The target is peptidyl-prolyl cis-trans isomerase.

Target sequence: MDAHPALLNPTAADATAPEDFTVEFDTTVGPMLIDVNRAWSPHGADRFYNLVNIGFFTDIIFYRVIEGFMAQCGLHGDPTITKAWRDAFIPDDPVVEQNIAGRLSFATSGPGRRTTQIFINTADNRRLDTMGFSPFGVVRDIEVAKALHAGYGESTPSGKGPRQGNIHREGNAMLRRDFPELDSIKTARIV

Starting minibinder sequence: MSKFEEILKDVVEENFSQVIEPEKSLAKELKFAFEERLGVKVNEKIFLKYAKKMIKLSRKGKYKEFEKTLKIAAKALEKDLANQ

All structures and outcomes described here come from computation, and none was measured experimentally.

## Position 20

What does I20T do in a binder loop where isoleucine only grazes the target's E154?

Predicted affinity is essentially unchanged, so the starting design remains the current lead. Threonine makes the same glancing contact, suggesting that neither side chain contributes much.

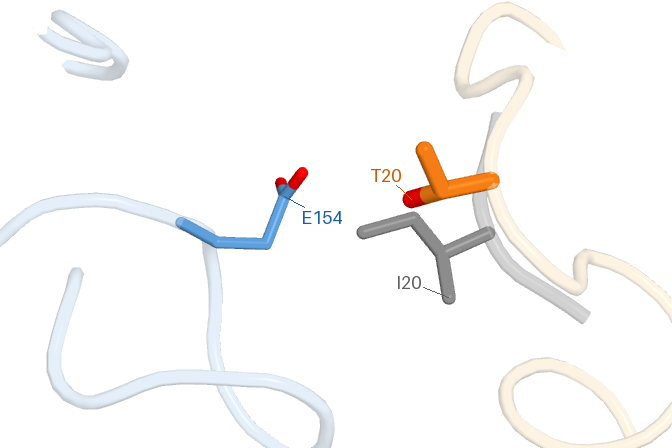
I20T beside target E154, with the old side chain gray, the new one orange and target residues blue. Each close-up shows one of several predicted models, with close polar atoms joined by dashes; the text counts only contacts that most of the models share.

## Position 13

In the binder's first helix, E13 forms a salt bridge with target R86 and lies near the like-charged target D87. Does shortening it with E13D matter?

By the model, this design is about as likely to bind, and it is not kept. Aspartate preserves both the attraction and the repulsion, which may explain the tie.

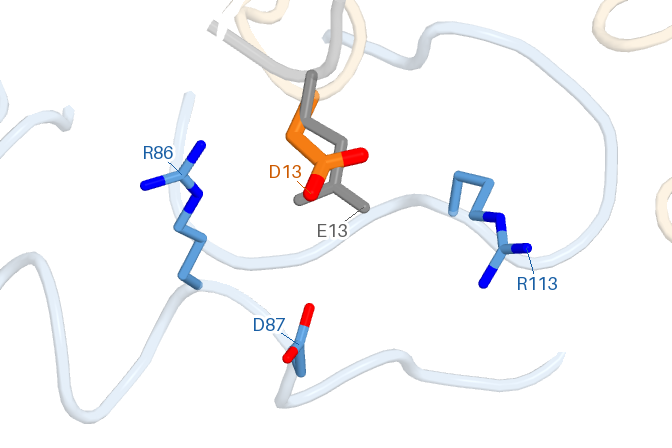
E13D with target R86, D87 and R113.

## Positions 14, 16, 20 and 58

What happens when E14L, F16M, I20G and S58V come together? In the first helix, E14 pairs with target R86 and touches G165 and H168, while F16 rests on target S109. Loop residue I20 grazes target E154, and S58 in the third helix hydrogen-bonds to the backbone of target S109.

Predicted affinity increases, and all four substitutions enter the current lead. L14 lies against target Q164 and H168, M16 stays on S109, and G20 and V58 make only faint contacts. Binder E13 also gains a salt bridge to target R113, and binder S17 reaches S109 and Q164. This design alone cannot show which substitution is responsible.

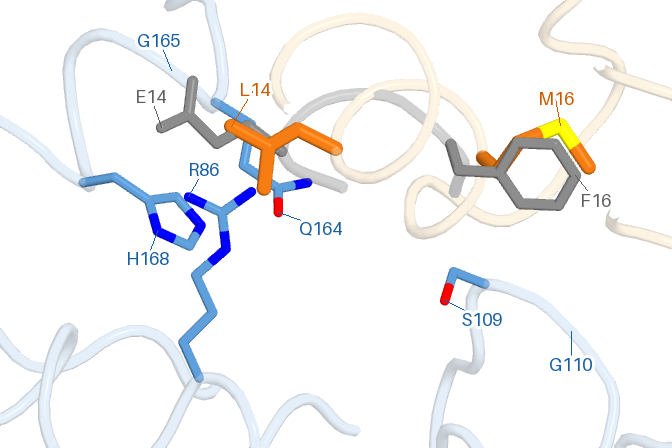
E14L and F16M with target R86, S109, Q164 and H168.

## Position 17

S17, at the end of the first helix, touches target S109 and hydrogen-bonds to Q164 and, through its backbone, to Q72. How does S17Y fare?

The model finds it far more likely to bind, and it becomes the current lead. Tyrosine keeps the bond to Q72, nestles against target A107, T108, S109 and Q117, and hydrogen-bonds to the backbone of R113. Its ring probably fills space that serine leaves empty while still offering a polar tip.

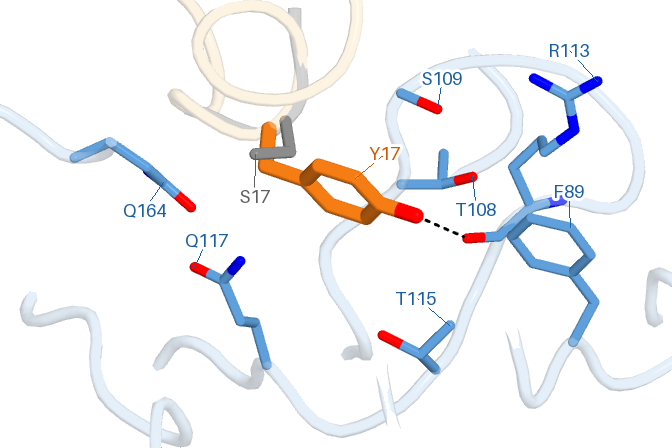
S17Y with target T108, S109, R113, Q117 and Q164.

## Position 13 with Y17 present

How does E13D behave in the current lead, where E13 still pairs with target R86?

Predicted affinity decreases, so glutamate stays. Aspartate loses the salt bridge and only brushes target R86, S109 and R113. The same substitution keeps that bridge in the starting design, so the length needed seems to depend on the surrounding interface.

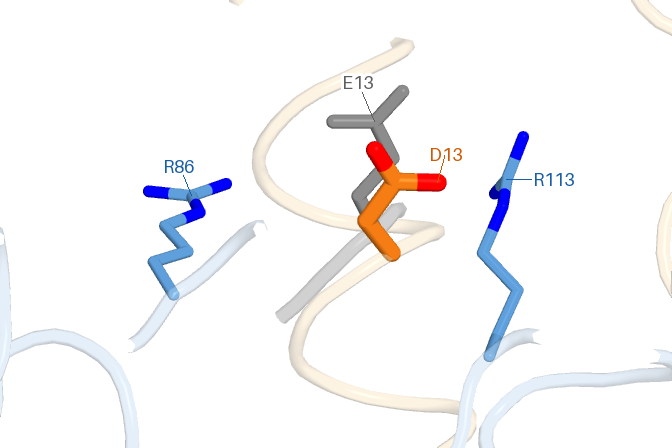
E13D with target R86 and R113.

## Position 10

D10 in the first helix also forms a salt bridge with target R86. What comes of lengthening it with D10E?

The design is less likely to bind, by the model, and D10 is retained. Glutamate pairs with target R169 instead, and binder L14 loses its contact with R86. The charge is the same, so the cost may lie in drawing away from R86.

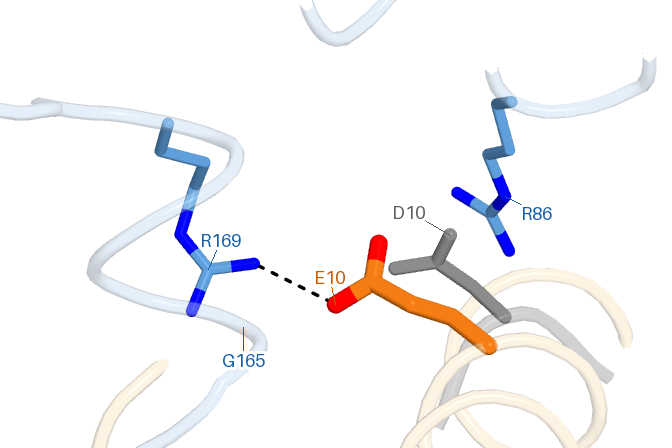
D10E with target R86, G165 and R169.

## Position 58

V58 in the third helix skims target S109, G110 and P111. What if V58S restores the starting serine?

Predicted affinity drops, and valine stays. Serine regains its hydrogen bond to the backbone of target S109, but that bond may not repay the cost of shedding water. This single reversal shows that the model favors valine here in its own right.

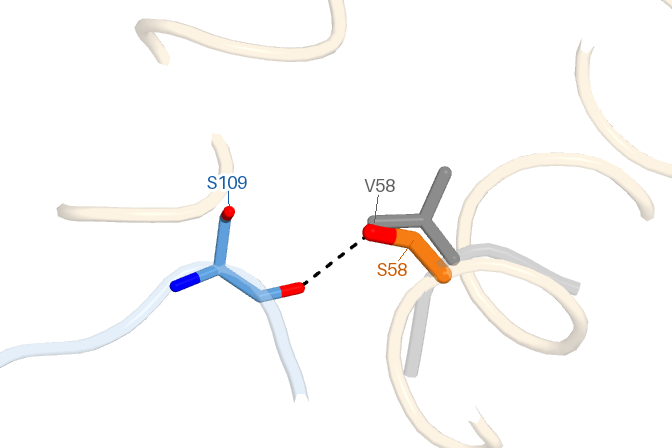
V58S beside target S109.

## Positions 16, 18, 37 and 61

What is the joint effect of M16N, Q18Y, R37Q and G61I? M16 in the first helix touches target S109, and loop residue Q18 lies against target R64 and hydrogen-bonds to S155. R37 in the second helix meets the like-charged target R169, while loop residue G61 just reaches target P111.

Predicted affinity decreases sharply, and none of the four is kept. The model cannot place this binder reliably, so there are no contacts to explain the loss or single out a substitution.

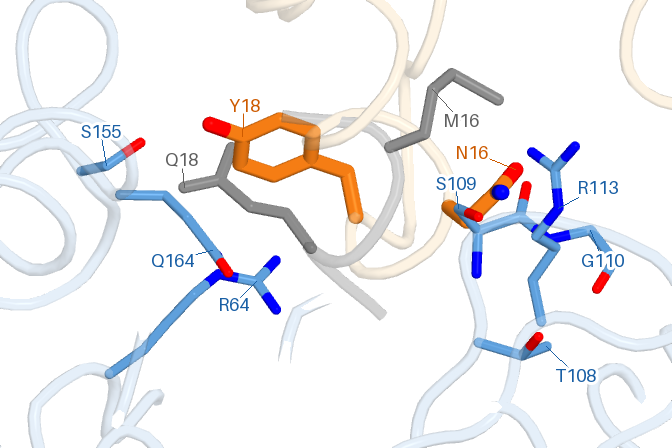
Q18Y and M16N laid onto the earlier design's pose, with target R64, S109, S155 and Q164.

## Position 29

In the second helix, E29 hydrogen-bonds to target S155 and S158 and rests on P157, close to the negative E154. What does the nonpolar substitution E29I do?

It makes the design far less likely to bind, by the model, so E29 remains. Isoleucine touches target P157 and R163, but its side chain cannot form hydrogen bonds. The bonds to the serines probably matter more than relief from charge repulsion.

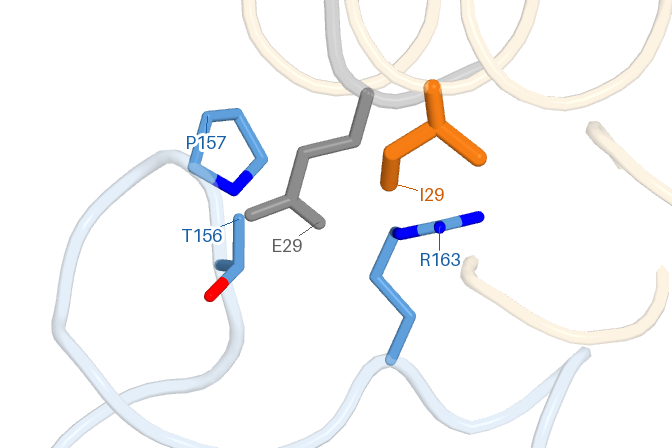
E29I with target T156, P157 and R163, the old binder laid onto the new pose.

## Position 14

L14 in the first helix sits against target R86 and H168. How does the smaller, polar side chain of L14S compare?

There is a large decrease in predicted affinity, and leucine is kept. Serine touches target Q164 in place of those two residues. It likely lacks the nonpolar bulk to cover the arginine's stem and the histidine's ring.

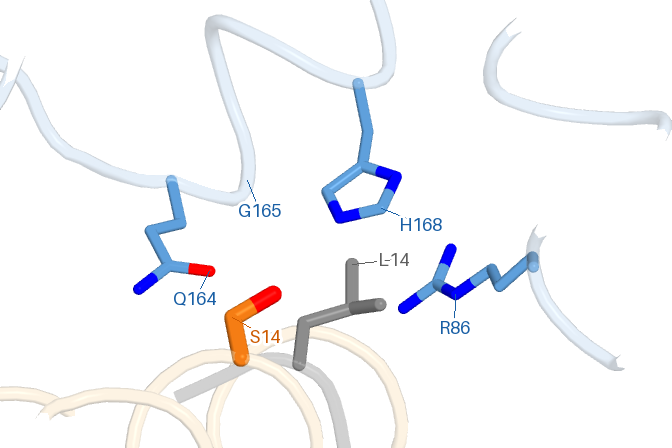
L14S with target R86, Q164, G165 and H168.

## Positions 10, 17, 19 and 29

What about combining D10Y, Y17Q, V19N and E29Y? D10 pairs with target R86, Y17 lies along target A107 to S109, and E29 bonds to target S155 and S158. Loop residue V19 sits among target A107, F119, L128 and F133, with a backbone hydrogen bond to R64.

By the model, this design is far less likely to bind, and the current lead stands. No dependable bound structure emerges. Putting polar asparagine into a hydrophobic pocket is one plausible cost, but the four effects cannot be separated.

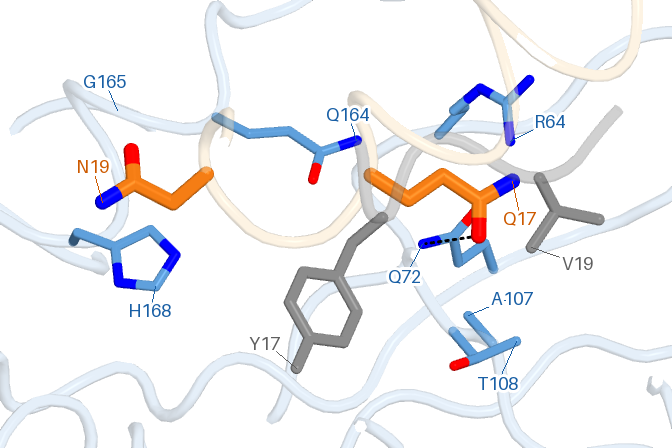
Y17Q and V19N with target R64, Q72, A107 and T108.

## Position 18

Loop residue Q18 touches target R64 and hydrogen-bonds to S155. Does adding a negative charge with Q18D make a difference?

Predicted affinity holds about level, so Q18 stays. Aspartate keeps those contacts and adds a salt bridge with target R64 and a hydrogen bond to Q164. It also sits near target E154, whose repulsion may cancel the gains.

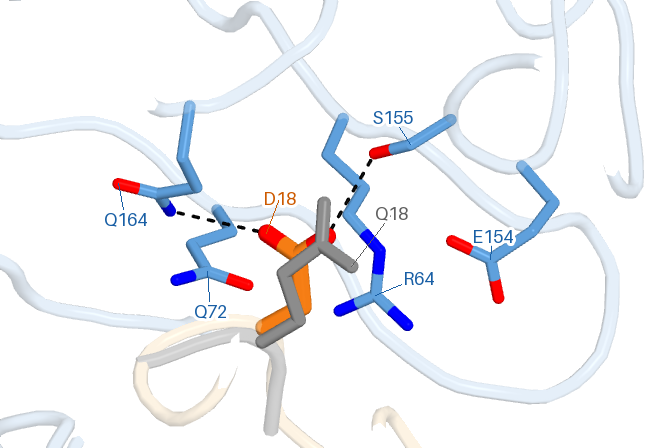
Q18D with target R64, E154, S155 and Q164.

## Leucine at position 17

Y17 contacts target A107, T108, S109 and Q117 and hydrogen-bonds to Q72 and R113. What follows from Y17L?

Predicted affinity falls steeply, and tyrosine is retained. Leucine settles among target M70, F119, L128 and F133, much the same pocket that binder V19 uses in the current lead. Binder Q18 loses its contacts with target R64 and S155, and V19 loses its bond to R64. Leucine seems to pull this segment out of register while vacating the tyrosine's site.

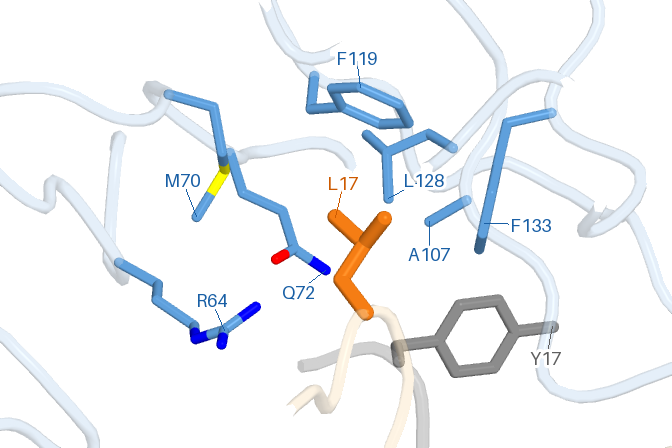
Y17L with target R64, M70, F119, L128 and F133, the old binder laid onto the new pose.

## Position 32

F32 in the second helix lies against target T156, P157 and R163. What happens when F32A removes its ring?

The design is more likely to bind, by the model, and becomes the current lead. Alanine touches only P157, but binder E21 now meets target E154, and binder E29 fits against S155 and S158. Removing bulk may let these neighbors settle closer to the target loop.

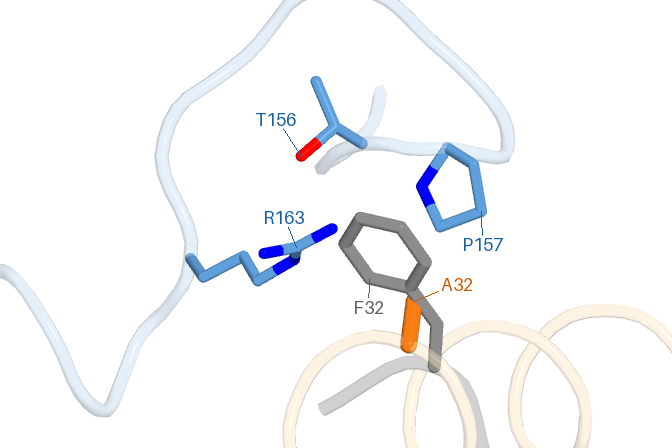
F32A with target T156, P157 and R163.

## Position 21

Binder loop residue E21 touches target E154 despite their shared charge. What does shortening it with E21D do?

Predicted affinity decreases greatly, so E21 stays. Aspartate has no consistent contact with the target, and binder E29 loses its contact with S155 and its hydrogen bond to S158. The longer glutamate may help seat this whole region.

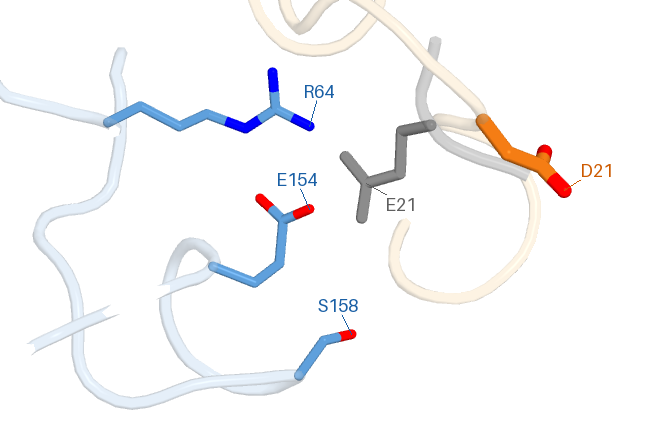
E21D with target R64, E154 and S158.

## What does this target want from a binder?

The best design of the series carries E14L, F16M, S17Y, I20G, F32A and S58V. Its interface is confidently modelled, and its predicted affinity is far above that of the start.

Final sequence: MSKFEEILKDVVELNMYQVGEPEKSLAKELKAAFEERLGVKVNEKIFLKYAKKMIKLVRKGKYKEFEKTLKIAAKALEKDLANQ

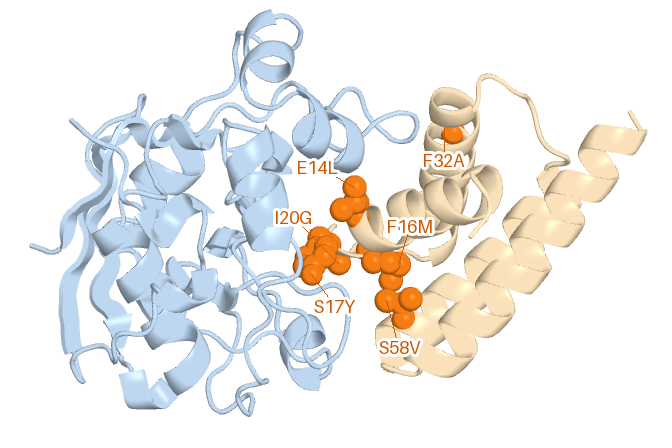
The final complex, with the target pale blue, the binder pale orange and side chains that differ from the start as orange spheres.

The predictions favor tyrosine at binder position 17, with its ring along target A107 to S109 and a hydrogen bond to the R113 backbone. They also favor leucine at 14 against target R86 and H168, and valine over serine at 58. Binder V19 fills the hydrophobic pocket at target F119, L128 and F133, though it is never varied alone.

Around this core, the model prefers acidic side chains of particular lengths: D10 and E13 facing target R86, and E21 and E29 along the target loop from E154 to S158. Alanine at 32 suits that loop better than phenylalanine. The changes to avoid, by these predictions, are serine at 14, serine or leucine at 17, a longer acid at 10, a shorter one at 13 or 21, and the loss of hydrogen bonding at 29.